Researcher: A tyrosine ringed by binder side chains marks this site on the regulatory protein RecX.

The target sequence is: MQKKFHTKEAALQKLRHYCGYQERSHSEVQQKLWELGVRRAEHDEIITSLIEDDYLNEERFAQQFAGGKFRMNDWGRKKIYYALKEKKVSEYNIKKALKEIDEEDYQKTLNSLAEKKYESLKDEQYLVRKKKTIDFLMQKGFEPELITKVVKKLADPKSSEEEG

The starting 70-residue minibinder is: QPPLPPTSAPPDSPLGKLRAEIEENGVDENDPFGPDYDEYYSDPDDDPAYRAELRRNPGKYYSPIRPLLQ

Structure prediction before any mutation:
Amino acid sequence: MQKKFHTKEAALQKLRHYCGYQERSHSEVQQKLWELGVRRAEHDEIITSLIEDDYLNEERFAQQFAGGKFRMNDWGRKKIYYALKEKKVSEYNIKKALKEIDEEDYQKTLNSLAEKKYESLKDEQYLVRKKKTIDFLMQKGFEPELITKVVKKLADPKSSEEEG
Amino acid sequence: QPPLPPTSAPPDSPLGKLRAEIEENGVDENDPFGPDYDEYYSDPDDDPAYRAELRRNPGKYYSPIRPLLQ
Repeated sequence: MQKKFHTKEAALQKLRHYCGYQERSHSEVQQKLWELGVRRAEHDEIITSLIEDDYLNEERFAQQFAGGKFRMNDWGRKKIYYALKEKKVSEYNIKKALKEIDEEDYQKTLNSLAEKKYESLKDEQYLVRKKKTIDFLMQKGFEPELITKVVKKLADPKSSEEEG
Repeated sequence: QPPLPPTSAPPDSPLGKLRAEIEENGVDENDPFGPDYDEYYSDPDDDPAYRAELRRNPGKYYSPIRPLLQ
């Protein structure tokens, strides 16, 4: 039962810690305020205080989210983009965060995922193997044009002699 | 205990000082205001059994960050 009534000061301290544990989006903070039972009239003041004292920062959130999802979960840029849109991050901050992902690292991760997935499907018929590999990479959020190039190389009979 | 998800906030800022206190004192894994380790360190599209195993054995996904050259 969530009938706890918090003073504004108590809620502010809880939300500071919420932000301290992990970077948060504005929408995440607003949801937490609802869960704490904070009256709607007090939401804007609390959020403004968090922003003014830099506990809450959309640019910082977007950069850490994008970097984390890429490094830890192997997400491609399209999946990161839509997840950030779902969290109500501005188009400007999404694009800025995605640019921070190193292009060389991005390509290497894509190649590694494709190779591992394609190898795991070695018992499948050729066209099914290609399709399932493409579908997996699309689900991870990589760009179709990059996926096509990588999978074409993997399915090439000369893949074992591929130049770097 | 897994590290807190990273931040680029300056270490001497109010947030940076708070995070240092949190890391020094430790995180209650069941704190409803705490870090979302499962969200940050795992893919929510993964098999549910795999997600449960990561939660019980966080060292498995804290093995060296997947080498970018592999």

Modeller: That tyrosine is target Y21. Binder L4, I22, V27 and P35 lie against it, and binder D31 hydrogen-bonds to it. All structures and outcomes here are computed, and no experiment supports them.

Researcher: What does the binder loop replacement D43S do?

Modeller: Predicted affinity is higher, and this mutant becomes the parent. The aspartate forms salt bridges with target K79 and K140 and a hydrogen bond with W75. Serine gives these up but stays against target N73, adding a backbone hydrogen bond there. Binder D47 now pairs with target K79, and the backbone of binder P64 bonds to target T148, which may repay the losses.

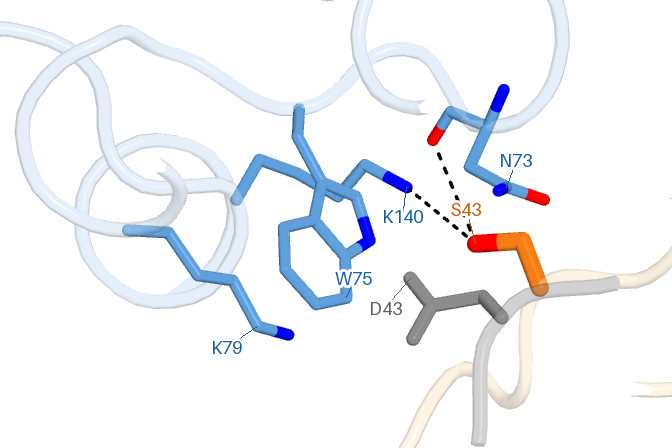
D43S, with the old side chain gray, the new one orange, and target N73, W75, K79 and K140 blue. Only one of the repeated predictions is pictured each time, with dashes for its possible hydrogen bonds; some don't hold up in repeat predictions, and the text doesn't count them.

Researcher: And T7L, in the binder's opening loop?

Modeller: Predicted affinity is about the same, so the parent stays. Leucine loses threonine's hydrogen bond to target E23 but lies across G20, Q22 and E23. The backbone of binder S8 picks up E23 while binder L4 leaves target Y21, so the changes seem to cancel.

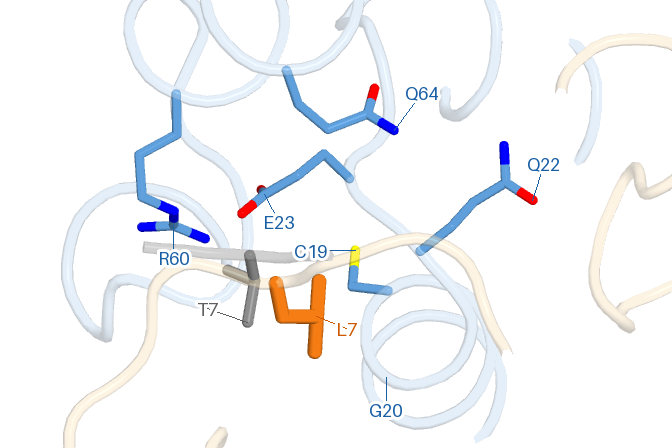
T7L beside target G20, Q22, E23 and R60.

Researcher: What about L54F, in the binder's third helix?

Modeller: It underperforms in silico. Leucine rests on target M138. Phenylalanine also reaches Q139, but the pose shifts and binder D47 loses its salt bridge to target K79. The ring may be too bulky for the parent's arrangement.

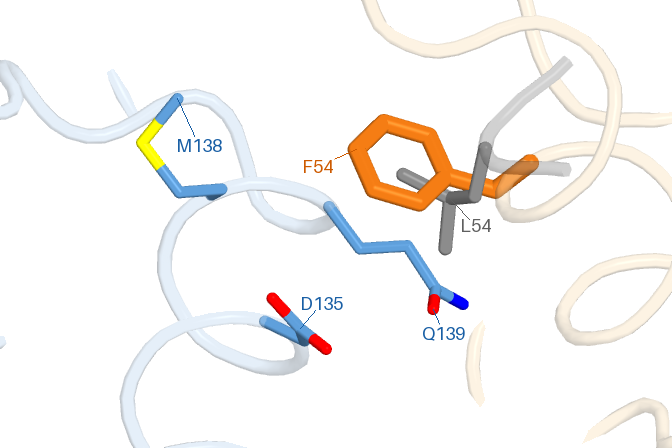
L54F with target D135, M138 and Q139, the old binder laid onto the new pose.

Researcher: How does V27F fare, in the loop after the binder's first helix?

Modeller: It comes out behind in the prediction. Either side chain meets target Y21, but binder P32, F33 and G34 lose backbone hydrogen bonds to target K32 and R24, despite gains farther along. The larger ring probably displaces the loop.

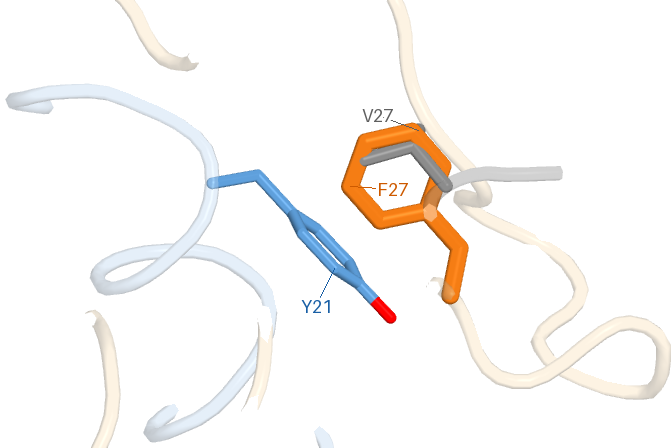
V27F beside target Y21.

Researcher: Back in the binder's third helix, what about L54H?

Modeller: Predicted affinity is lower. Histidine leaves target M138 and finds no lasting partner. The pose moves, and binder D47 and Y50 come away from target K79. Taken with L54F, this suggests that leucine's aliphatic shape suits the methionine better than either ring.

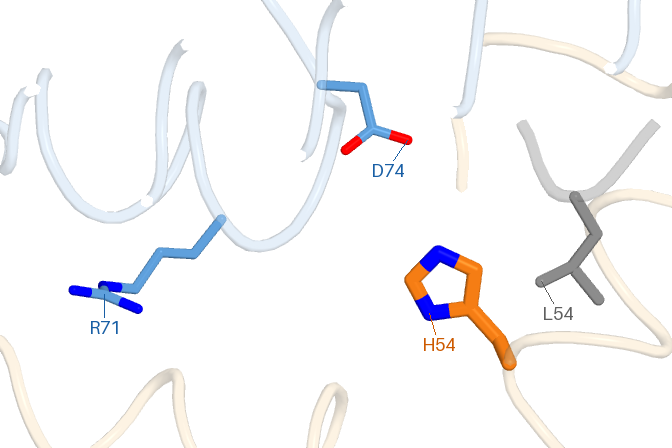
L54H with target R71 and D74, the old binder laid onto the new pose.

Researcher: And Y61F, in the binder's fourth helix?

Modeller: The prediction is essentially level, and the parent is kept. Both rings sit against target K78 and M138, so the hydroxyl appears to add little.

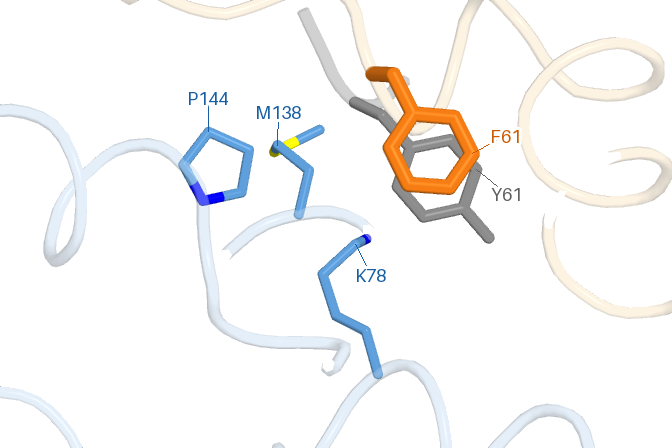
Y61F beside target K78, M138 and P144.

Researcher: What happens with the binder loop replacement D45S?

Modeller: Predicted affinity is far lower. In the parent, the aspartate only grazes target Q139, and serine holds no stable contact. The link from binder D47 to target K79 goes, as does that from binder P64 to target T148. Negative charge may help near these target lysines, but the direct contacts don't explain so large a drop.

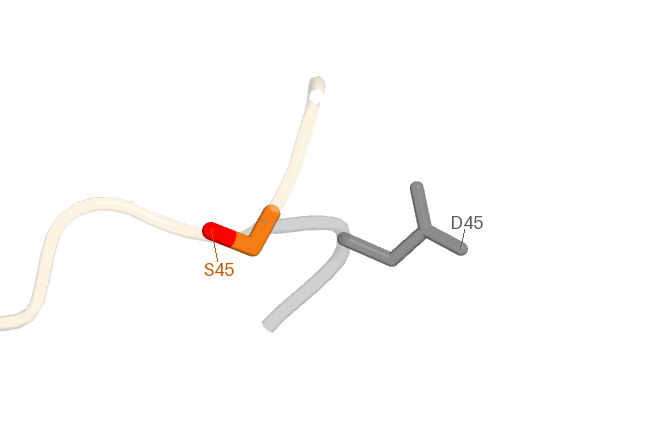
D45S, with no target residue near enough to draw.

Researcher: What of D31V, in the loop after the binder's first helix?

Modeller: This mutant underperforms in silico. Valine touches target H17 and Y21 but cannot hydrogen-bond to the tyrosine as aspartate does. Binder P32 and F33 also lose backbone bonds to the target, suggesting that the polar link positions the loop.

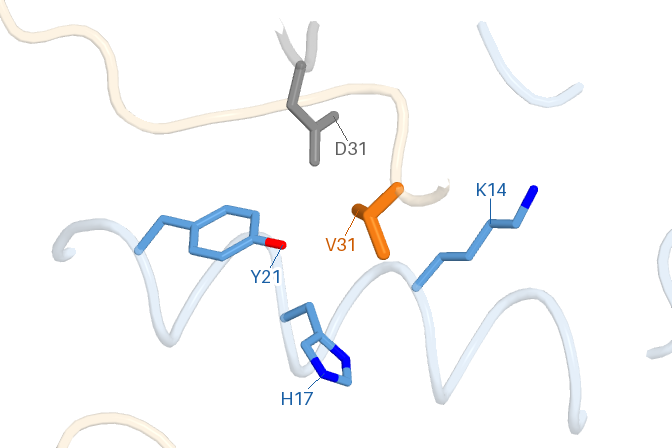
D31V with target K14, H17 and Y21, the old binder laid onto the new pose.

Researcher: And Q70L, at the binder's C-terminus?

Modeller: Predicted affinity hardly changes, so it is not carried forward. Glutamine merely brushes target L127 and leucine has no consistent partner, so this position seems peripheral.

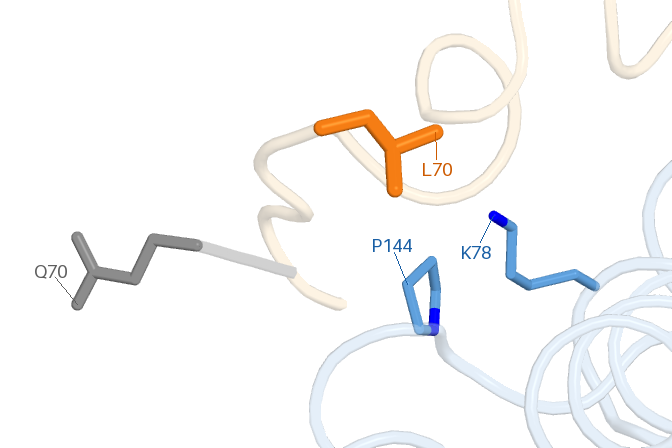
Q70L with target K78 and P144, the old binder laid onto the new pose.

Researcher: What does R19Y do in the binder's first helix?

Modeller: It comes out far behind in the prediction. Arginine lies over target G20 and hydrogen-bonds to its backbone, which glycine leaves accessible. With tyrosine the binder cannot be placed reliably, perhaps because a rigid ring cannot reproduce that bond.

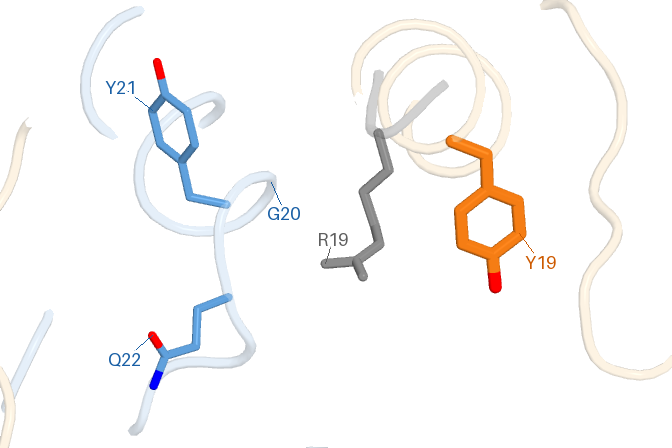
R19Y with target G20, Y21 and Q22, the mutant laid onto the parent's pose.

Researcher: And L15D, in the same helix?

Modeller: Predicted affinity is much lower. Leucine rests against target Y55, whereas the mutant has no trustworthy binding arrangement. Burying a carboxylate in place of that hydrophobic contact is probably costly, especially near target E23 and D54.

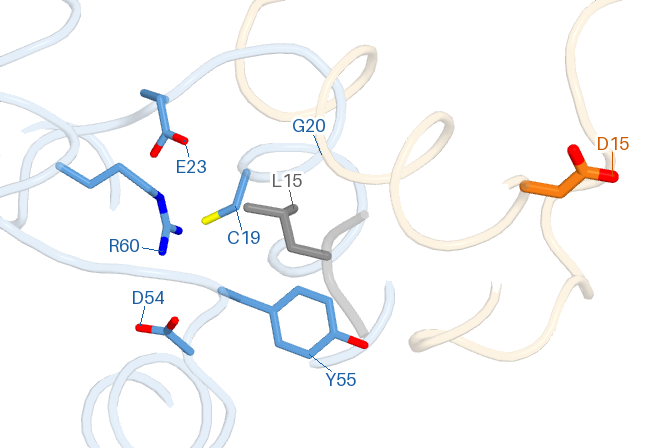
L15D with target E23, D54, Y55 and R60, the mutant laid onto the parent's pose.

Researcher: How about L4F, in the binder's opening loop?

Modeller: It underperforms by a wide margin in silico. Both residues touch target Y21, yet distant contacts vanish, including binder Y40 with target M72 and binder Y61 with target M138. Extra bulk may strain the fit, though the local contact doesn't explain the loss.

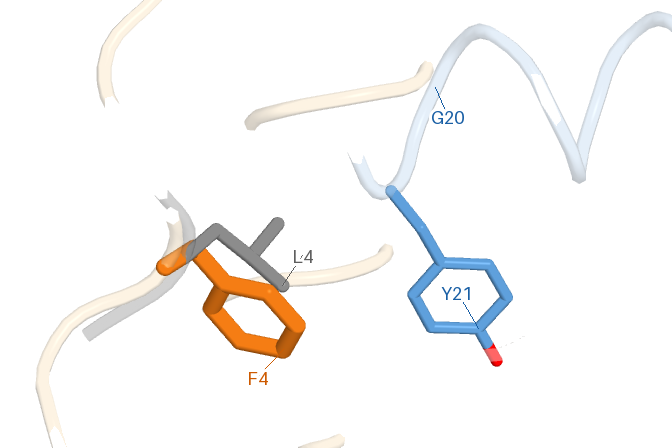
L4F beside target G20 and Y21.

Researcher: And P6S, in that same loop?

Modeller: The prediction puts it far behind. Proline only skims target E23, Q64 and R71, yet with serine the binder's placement becomes uncertain. Proline restricts backbone motion, so it may hold the loop in shape for its neighbours.

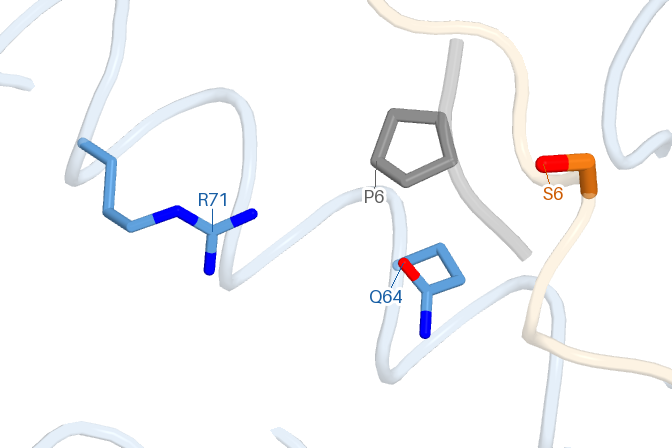
P6S with target Q64 and R71, the mutant laid onto the parent's pose.

Researcher: What about R51Y, in the binder's third helix?

Modeller: Predicted affinity is lower. Tyrosine settles against target Q139, which arginine scarcely reaches, but binder D47, Y61 and P64 lose interactions with target K79, M138 and T148, respectively. Those losses apparently outweigh the local gain.

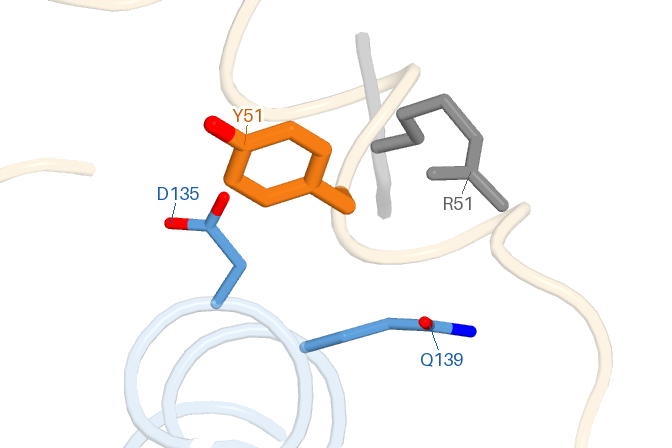
R51Y beside target D135 and Q139.

Researcher: How does R19H fare in the binder's first helix?

Modeller: It underperforms heavily in silico. As with tyrosine, no dependable complex emerges. Both results suggest that bonding to the backbone of target G20 calls for arginine's long, flexible hydrogen-bond donor.

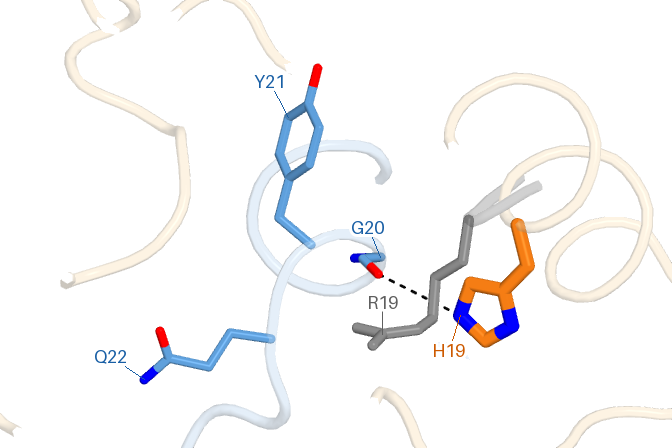
R19H with target G20, Y21 and Q22.

Researcher: And S8D, in the binder's opening loop?

Modeller: It comes out ahead in the prediction and becomes the parent. Serine makes only glancing contact with target E23, R60 and Q64. Aspartate sits against R60 and hydrogen-bonds to Q64, plausibly helped by the arginine's positive charge. Elsewhere, binder D47 trades target K79 for W75, and the backbone of binder D45 takes up K79.

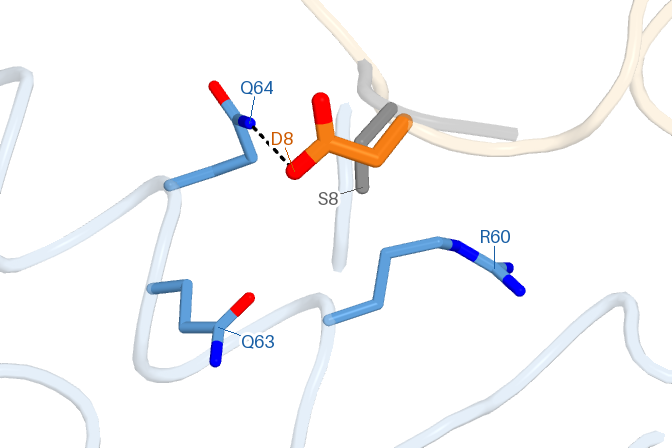
S8D beside target R60, Q63 and Q64.

Researcher: Which design is best overall?

Modeller: D43S+S8D, which has far higher predicted affinity than the start and a confidently modelled interface.

Its sequence is: QPPLPPTDAPPDSPLGKLRAEIEENGVDENDPFGPDYDEYYSSPDDDPAYRAELRRNPGKYYSPIRPLLQ

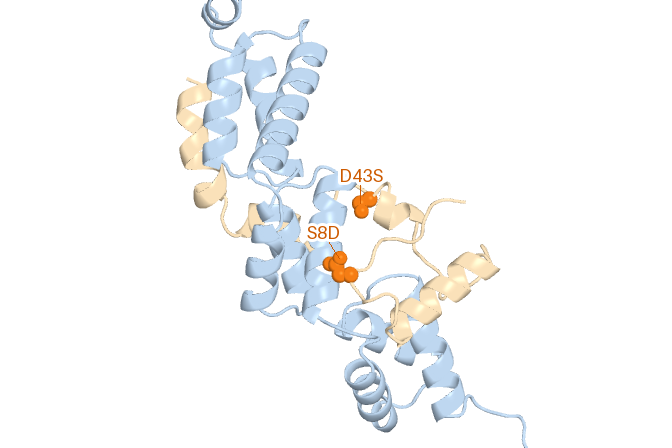
The whole final complex, with the target pale blue, the binder pale orange, and the D43S+S8D side chains as orange spheres.

Researcher: So what does this target want from a binder?

Modeller: Around target Y21, the predictions favor aliphatic side chains at binder positions 4 and 27 and a hydrogen-bonding aspartate at 31. They also favor binder L15 on target Y55, binder R19 at the backbone of target G20, and proline at binder position 6.

Preferred charge depends on location. Aspartate suits binder position 8, near target R60 and Q64, and is worth keeping at 45, while small, neutral serine does better at 43, beside target N73. Farther along, binder Y61, I65, L68 and L69 cover the hydrophobic surface around target I134 and M138, though of these only 61 is varied, and it accepts phenylalanine too.

The predictions disfavor the rings tried at binder positions 4, 19, 27, 51 and 54, and negative charge at 15. Keeping or adding a local contact tends not to pay when hydrogen bonds and salt bridges elsewhere are lost.